User: The target is a putative pterin-4-alpha-carbinolamine dehydratase.

Target sequence: MTDLSQKHCVPCEGGDPPLTEEEEDGLIKKVNGWFLLRDGEHKIRKVFKLKSFKEAMRLVNSIATIAEKEGHHPDIYIFYNKVQIELFTHAVGGLSENDFIMASKIDLI

Starting antibody Fv, numbered sequentially along each chain: VH: QVQLQQSGAELVRPGASVTLSCKASGYDFTDLDIHWVKQTPVHGLEWIGTIFPADGFDAYNQKFKGKAILTAGKSSSTAYMELRSLTSEDSAVYYCTGTYLAIFYWGQGTLVTVSA VL: DVVMTQTPLSLPVSLGDQASISCRSSQSLDDENTRNFLHWYLQKPGQSPNLLIYKISNRASGVPDRFSGSGSGTDFTLKISRVEAEDLGVYFCSQSSIDSQTFGGGTKLEIK

In silico complex, binder last:
């Protein structure tokens, strides 16, 4: 079941705590191919390698559409035909459920 | 709820061109990828191409390059497919489909009949 | 292009039977970075195709749990645990990616 992808991001308040490591470990299993990074502020990362720059930019534009609709925006790095996506939540200083909701939606593109 | 309403049936002569339309409602048109699919008894379902109305980005099946031209009107929430230089091989039902994440919608189809 | 081959072309059943439809791709669909996705559609008589299963095994909204999809690599299966009259029609598998879609030739599920 891809129930994260059916959820919608909600605004995080300043002062809300980030997810615990146990919560992160549970949620990372519900997304595909994302790496959980804990060196510094916690974030998740996925790298896509596409066949061409045209396909990379189409993926980026699709992600941008989702991000604007959800009000939750990843860091996007474009290296020709590679796209690196990083997700974290500034307001909590780490990861929130929104980061995993976004990752699950990106997995459906 | 997304609805894709396609234009009505077309009876056209060989050598002519026709433009089919696909109007989206119930959803932000610029969120959707719009795909066009041909259906015949002989070849089944064949993907023609895709347009992403937000930026006009397109991709075509090689078989249909030069036959089909995809465009979109964002203000009218309508996708268009022009079929050029029609022959009897172009007689088919043509569908538009719209996708966004796990959302997949099909229009009702437009019958095109090419007859001398 | 990824070629999708369905078998059987016609599948006669009695109501209540279990049915199984196979779809084989010419290339592996396992590489998550190429983003080739396997879907199943049902086209009932006189209707447009409708999504049944997306990404191998996820049922679309409103699809009964008697439908299940499975598979990996190049081999994929749609199963119907107990066929009902409303399940009759033509089933198609497809693969989709950012710049391509291809469809299987269809399997007609019909009464014996």
């Amino acid at each position: 079941m891809t129930d994260l992808s059916q959820k919608h991001c909600v605004p995080c308040e300043g002062g809300d705590p980030p997810l615990t490591e146990e919560e992160e470990d549970g949620l990372i299993k519900k997304v595909n191919g994302w790496f959980l990074l804990r060196d510094g502020e916690h974030k998740i990362r996925k790298v896509f390698k596409l066949k061409s720059f045209k396909e990379a930019m189409r993926l980026v534009n699709s992600i941008a559409t989702i991000a604007e609709k959800e009000g939750h925006h990843p860091d996007i790095y474009i290296f020709y035909n590679k796209v690196q996506i990083e997700l974290f939540t500034h307001a909590v200083g780490g990861l929130s459920e929104n980061d995993f909701i976004m990752a699950s939606k990106i997995d459906l593109i | 709820q997304v609805q894709l309403q396609q234009s009505g049936a077309e009876l056209v002569r060989p050598g002519a061109s026709v433009t089919l339309s696909c109007k989206a409602s119930g959803y932000d048109f610029t969120d959707l990828d719009i795909h066009w699919v041909k259906q015949t008894p002989v070849h089944g379902l064949e993907w023609i191409g895709t347009i992403f109305p937000a930026d006009g980005f397109d991709a075509y099946n090689q078989k249909f390059k030069g036959k089909a031209i995809l465009t979109a009107g964002k203000s009218s929430s309508t996708a268009y497919m022009e079929l050029r230089s029609l022959t009897s091989e172009d007689s088919a039902v043509y569908y538009c489909t719209g996708t966004y994440l796990a959302i997949f919608y099909w229009g009702q189809g437009t019958l095109v009949t090419v007859s001398a | 292009d990824v070629v999708m081959t369905q078998t059987p072309l016609s599948l006669p059943v009695s109501l209540g039977d279990q049915a199984s439809i196979s779809c084989r791709s010419s290339q592996s669909l396992d590489d998550e970075n190429t983003r080739n996705f396997l879907h199943w559609y049902l086209q009932k008589p006189g209707q447009s195709p409708n999504l049944l299963i997306y990404k191998i095994s996820n049922r679309a909204s409103g699809v009964p749990d008697r439908f299940s999809g499975s598979g990996s690599g190049t081999d994929f299966t749609l199963k119907i645990s107990r066929v009902e009259a409303e399940d009759l029609g033509v089933y198609f598998c497809s693969q989709s990616s950012i710049d391509s879609q291809t469809f299987g030739g269809g399997t007609k599920l019909e009464i014996k």

Reply: All structures and binding effects here are predicted, not measured.

User: VL Arg35, in CDR-L1, lies against target Phe48, sits near Lys46 and hydrogen-bonds to the backbone of Ile106, Asp107 and Ile109. Is binding better after Arg35 to Pro?

Reply: Not better; predicted binding is about unchanged, so the start remains the reference. Proline keeps only Phe48. Relief from like-charged Lys46 and a new salt bridge between VH Asp58 and target Lys54 may offset the lost bonds.

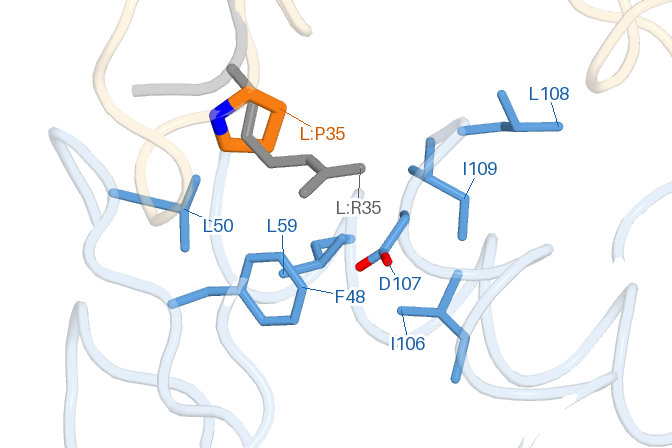
VL Arg35 to Pro near target Phe48 and Ile109, with the old side chain gray, the new orange and the target blue. Only one of the repeated predictions is pictured each time, with dashes for its possible hydrogen bonds; a bond that most other predictions lack is treated as absent in the text.

User: Take VH Tyr27 to Asp, Asp58 to Tyr, Tyr100 to Asn and Leu101 to Phe. Tyr27 hydrogen-bonds to target Lys69, Asp58 grazes Lys54, and the CDR-H3 pair covers Ile66, Lys69, Lys105 and Leu108. Does this design retain less affinity?

Reply: Yes, far less is predicted, and no reliable pose emerges. Disrupted CDR-H3 packing is plausible, but no mutation is isolated.

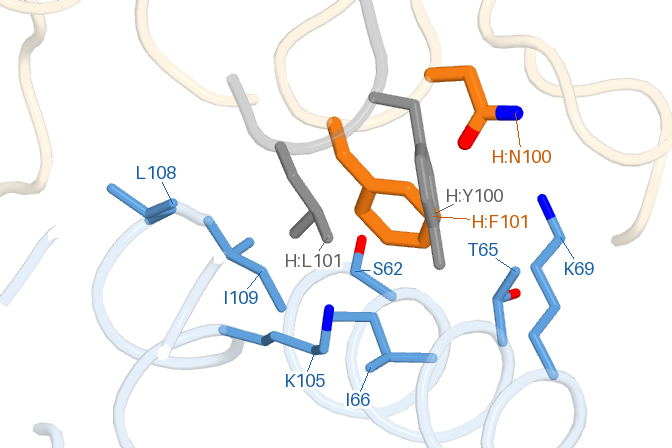
VH Tyr100 to Asn and Leu101 to Phe near target Ile66, Lys69 and Leu108.

User: VH Phe52, in CDR-H2, has no consistent target contact. True or false: Phe52 to Leu would cost binding.

Reply: True, predicted binding drops. Leucine reaches target Arg58, as does a hydrogen bond from the VL Ile98 backbone, so the contacts don't explain the loss.

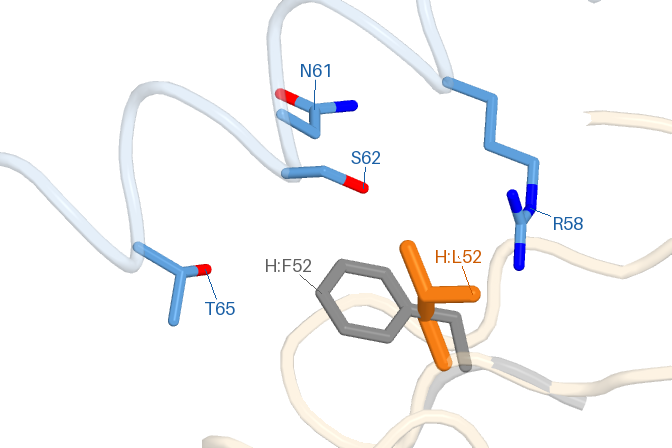
VH Phe52 to Leu near target Arg58 and Asn61.

User: VL Phe37, in CDR-L1, rests on target Ile109. How's binding affected by Phe37 to His?

Reply: Positively, in the prediction, making this the reference. Histidine hydrogen-bonds to the Ile109 backbone, though VH Tyr27 loses its bond to target Lys69. A small polar ring probably suits those backbone atoms better than a nonpolar one.

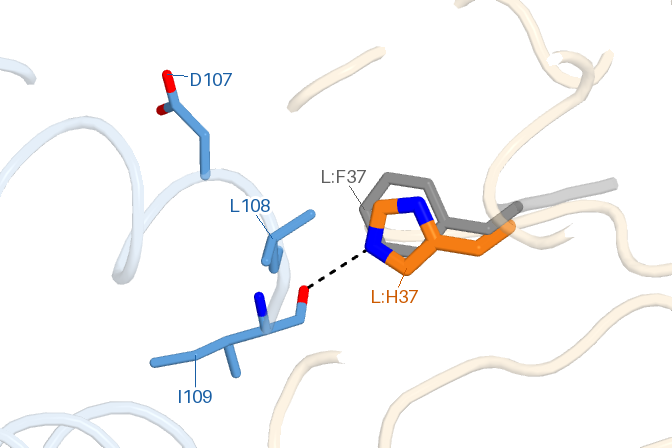
VL Phe37 to His beside target Leu108 and Ile109.

User: Consider VH Asp31 to Ser with VL Glu32 to Trp, His37 to Tyr and Asp99 to Asn. Respectively, they salt-bridge target Lys69, hydrogen-bond to Asn32, bond to Ile109 and touch Glu55. Is this design going to bind worse?

Reply: Yes, it's predicted to. VL Trp32 meets target Lys46 and VL Tyr37 bonds to the target backbone, but VL Arg35 and Lys55 release target Asp107. VH Ser31 only brushes target Lys69; that missing salt bridge is one possible cause.

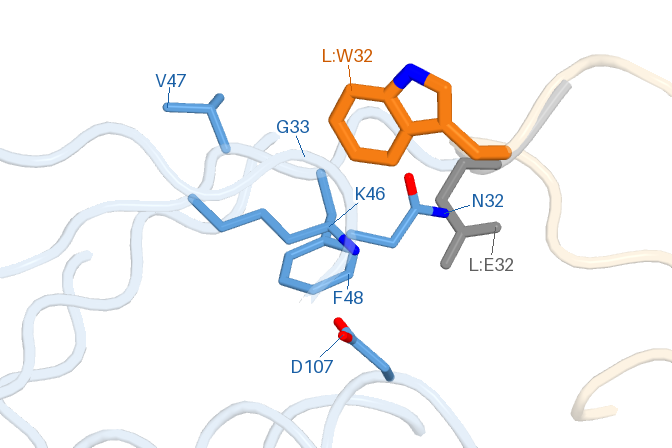
VL Glu32 to Trp near target Asn32 and Lys46.

User: What about VH Thr30 to Asp with VL Asn33 to Glu, Arg35 to Asn and His37 to Tyr? Thr30 lacks a steady partner, Asn33 skims target Val47 through Leu50, and the others bond to the backbone around Ile109. Does the grip weaken or strengthen?

Reply: The predicted grip weakens greatly, leaving no dependable pose. Changing so much of CDR-L1 may unseat it, but blame can't be assigned individually.

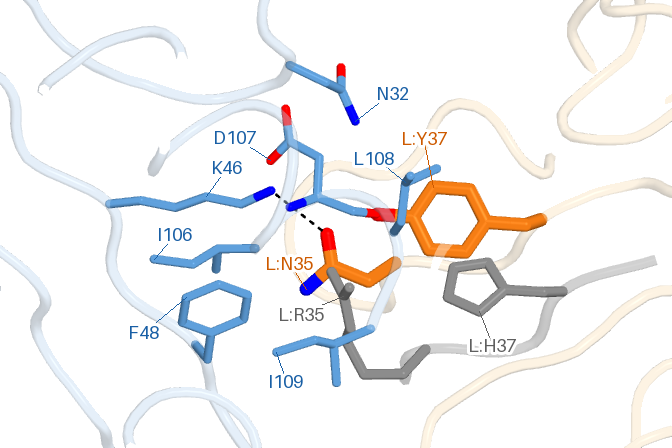
VL Arg35 to Asn and His37 to Tyr near target Phe48 and Ile109.

User: VL Asp99, in CDR-L3, touches the like-charged target Glu55. Is binding better after Asp99 to Ala?

Reply: No, it's predicted to be about the same, so the reference stays. Alanine still touches Glu55, suggesting the repulsion costs little.

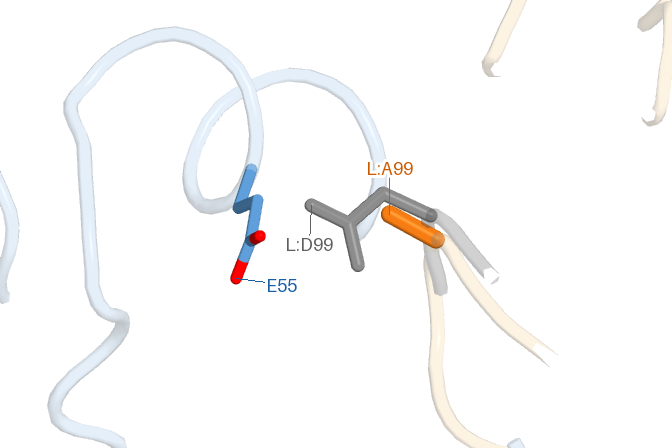
VL Asp99 to Ala beside target Glu55.

User: VL Arg35 still touches target Phe48 and the backbone around Asp107. Does Arg35 to Tyr retain less affinity?

Reply: No, predicted affinity is similar, and the reference stands. Tyrosine lies against target Phe48 and Leu50, while VL His37 takes over a bond to Asp107 from VL Lys55. As with proline, nonpolar contact seems an adequate substitute for arginine's bonds.

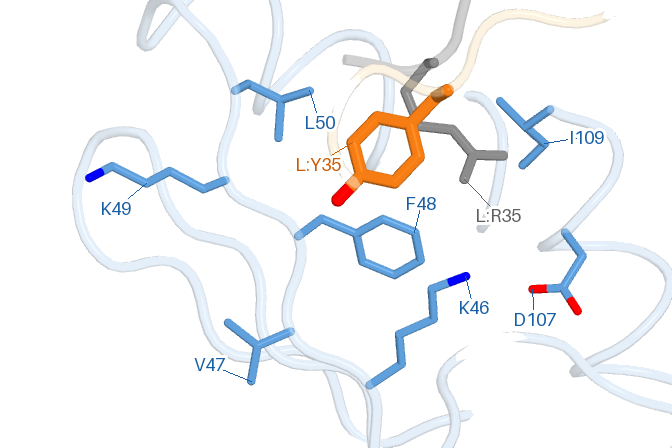
VL Arg35 to Tyr near target Phe48 and Leu50.

User: In the current reference, VH Phe52 leans on target Arg58. True or false: Phe52 to Tyr would cost binding.

Reply: False; it gains predicted binding and becomes the reference. Tyrosine keeps Arg58. VH Tyr27 regains target Lys69 and VL Asn33 bonds to the target Lys49 backbone, while VH Asp55 releases target Asn61. Given leucine's result, an aromatic ring may suit arginine, but no direct contact explains the hydroxyl's benefit.

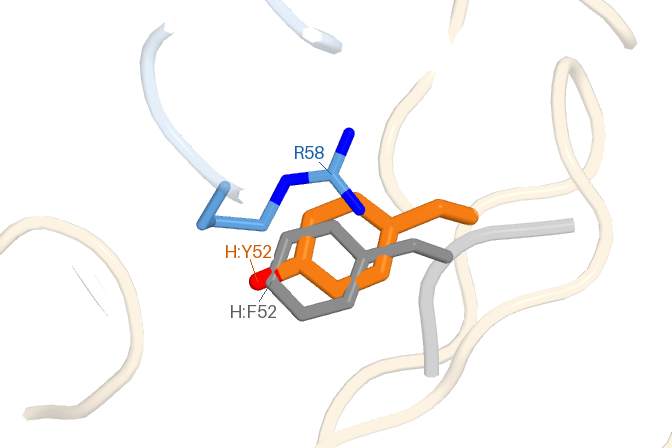
VH Phe52 to Tyr beside target Arg58.

User: With VH Tyr52 against target Arg58, how's binding affected by Tyr52 to Arg?

Reply: Negatively, by prediction. The new arginine hydrogen-bonds to target Asn61 and Thr65 but puts positive charge beside Arg58, whose salt bridge shifts from VH Asp55 to VH Asp33. Repulsion and the lost ring probably outweigh the added bonds.

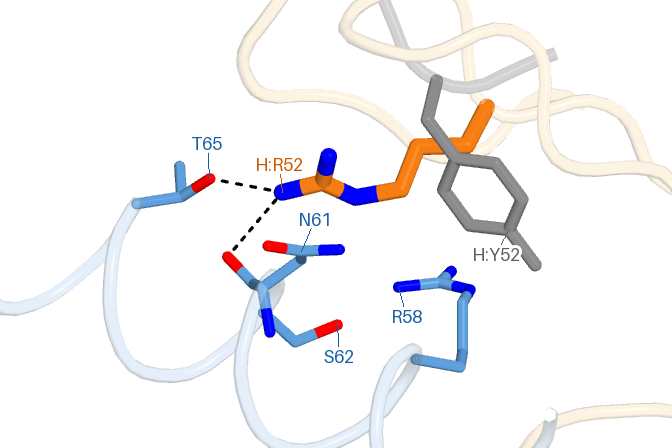
VH Tyr52 to Arg near target Arg58, Asn61 and Thr65.

User: VL Asn33 touches target Lys49, in a strand, and bonds to its backbone. Is Asn33 to Tyr going to bind worse?

Reply: Yes, worse is predicted. Tyrosine lies against target Phe48 and Lys49 without that hydrogen bond, so a compact polar residue may fit this strand better.

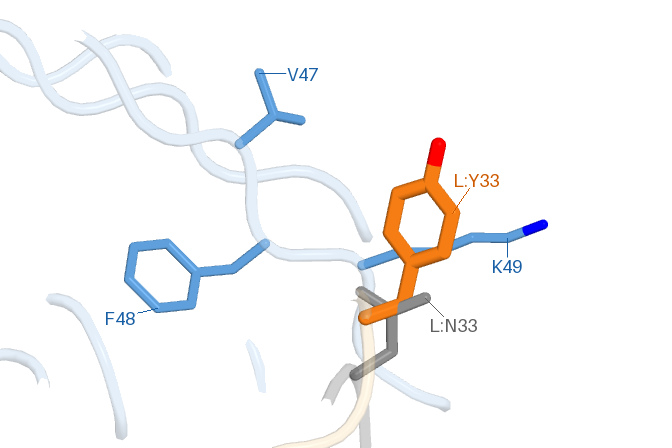
VL Asn33 to Tyr near target Phe48 and Lys49.

User: VH Asp55, in CDR-H2, salt-bridges target Arg58. Does Asp55 to Asn weaken or strengthen the grip?

Reply: It sharply weakens the predicted grip. Asparagine touches target Asn61, but the salt bridge is gone, as is the VL Asn33 bond to target Lys49. Since the side chains are similar in size, charge is probably what matters.

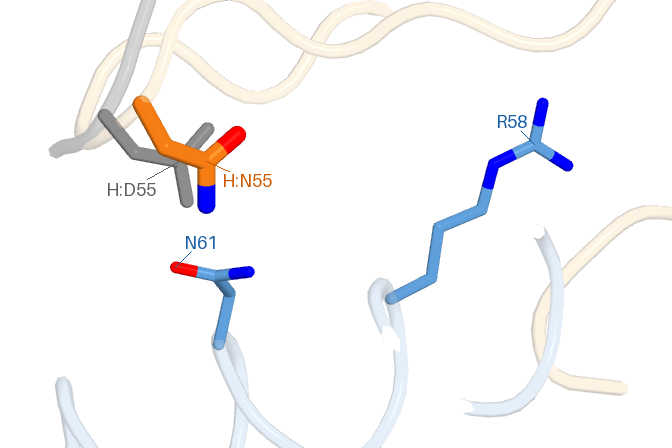
VH Asp55 to Asn near target Arg58 and Asn61.

User: Combine VH Thr99 to Asn and Tyr100 to Trp with VL Arg35 to Pro and Asp99 to Ala. Thr99 has no regular contact, Tyr100 covers target Ile66 and Lys69, Arg35 meets Phe48 and the backbone around Asp107, and Asp99 sits near Glu55. Is binding better?

Reply: Better, yes, as predicted, and all these mutations enter the reference. VH Trp100 extends to target Thr65, VL Pro35 meets target Leu50, and VL Ala99 touches target Glu55; VH Asn99 finds no steady partner. The VL mutations were individually neutral on earlier references, so tryptophan's broader coverage of the helix is a plausible but unisolated cause.

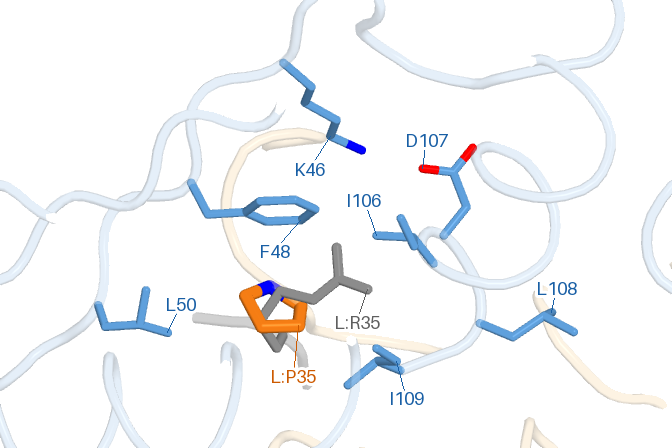
VL Arg35 to Pro near target Phe48 and Leu50.

User: Take VH Phe57 to Glu with VL Glu32 to Asn, His37 to Tyr and Lys55 to Asn. Phe57 covers target Lys54, Glu55 and Arg58; Glu32 meets Asn32, Gly33 and Lys46; His37 bonds to Ile109; Lys55 touches Leu108. Does this design retain less affinity?

Reply: Yes, much less is predicted, with no trustworthy pose. Swapping a ring for an acid near target Glu55 could hurt, but so could the VL changes.

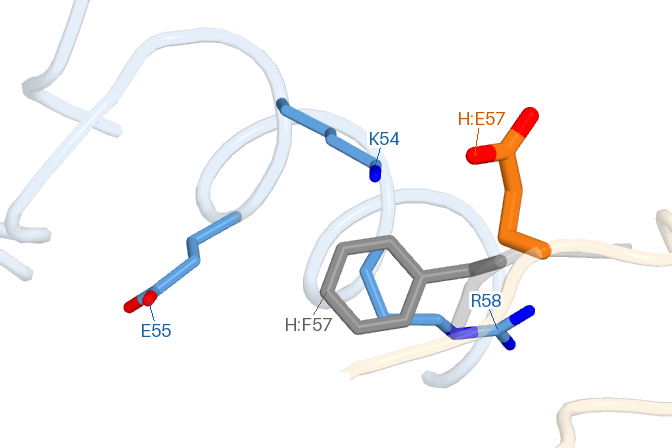
VH Phe57 to Glu, overlaid on the earlier design's pose, near target Lys54, Glu55 and Arg58.

User: VL Gln101, in CDR-L3, has no lasting target contact. True or false: Gln101 to Arg would cost binding.

Reply: False; predicted binding is about unchanged, and the reference stays. Arginine finds no steady partner either, which probably explains it.

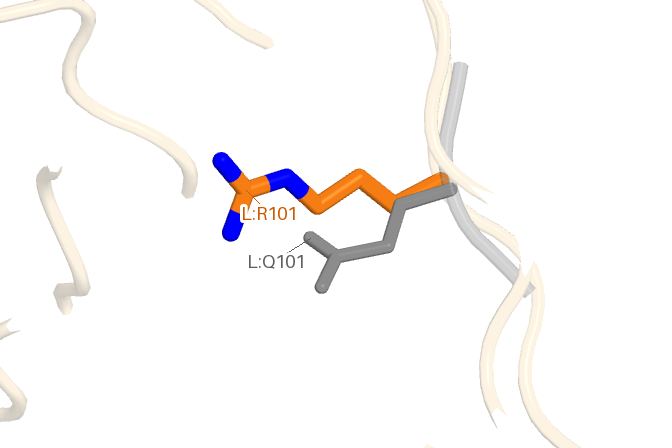
VL Gln101 to Arg, with no target residue close enough to draw.

User: Which design is best overall, and what does this target want?

Reply: The current reference is predicted to bind far better than the start. It carries VH Phe52 to Tyr, Thr99 to Asn and Tyr100 to Trp, plus VL Arg35 to Pro, Phe37 to His and Asp99 to Ala.

Final sequence: VH: QVQLQQSGAELVRPGASVTLSCKASGYDFTDLDIHWVKQTPVHGLEWIGTIYPADGFDAYNQKFKGKAILTAGKSSSTAYMELRSLTSEDSAVYYCTGNWLAIFYWGQGTLVTVSA VL: DVVMTQTPLSLPVSLGDQASISCRSSQSLDDENTPNHLHWYLQKPGQSPNLLIYKISNRASGVPDRFSGSGSGTDFTLKISRVEAEDLGVYFCSQSSIASQTFGGGTKLEIK

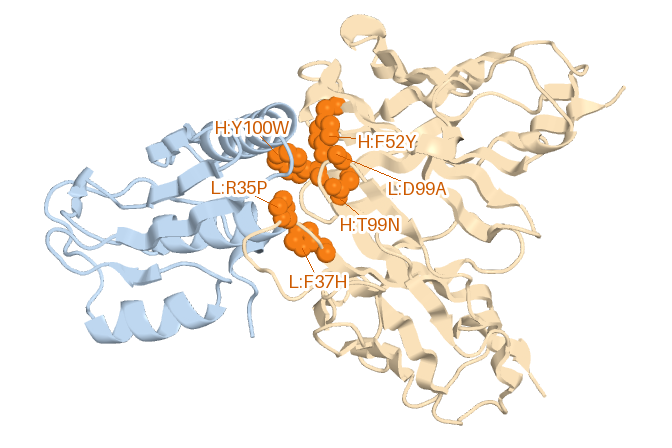
The final complex, target pale blue and binder pale orange, with side chains that differ from the start as orange spheres.

Around target Arg58, the predictions favor an acid at VH 55 and an aromatic, preferably tyrosine, at VH 52. They also favor small polar side chains facing the target backbone: histidine at VL 37 and asparagine at VL 33.

The best model covers target Ile66 and Leu108 with hydrophobic VH Trp100 and Leu101, lays VH Phe57 against target Arg58, and pairs acidic VH Asp31 and Asp58 with target Lys69 and Lys54, though none of these is tested alone. VL 35, 99 and 101 appear tolerant.

The predictions argue against neutralizing VH Asp55, placing leucine or arginine at VH 52, or putting a bulky ring at VL 33. Tyrosine at VL 37 appears only in poorer combinations, so its own effect remains uncertain.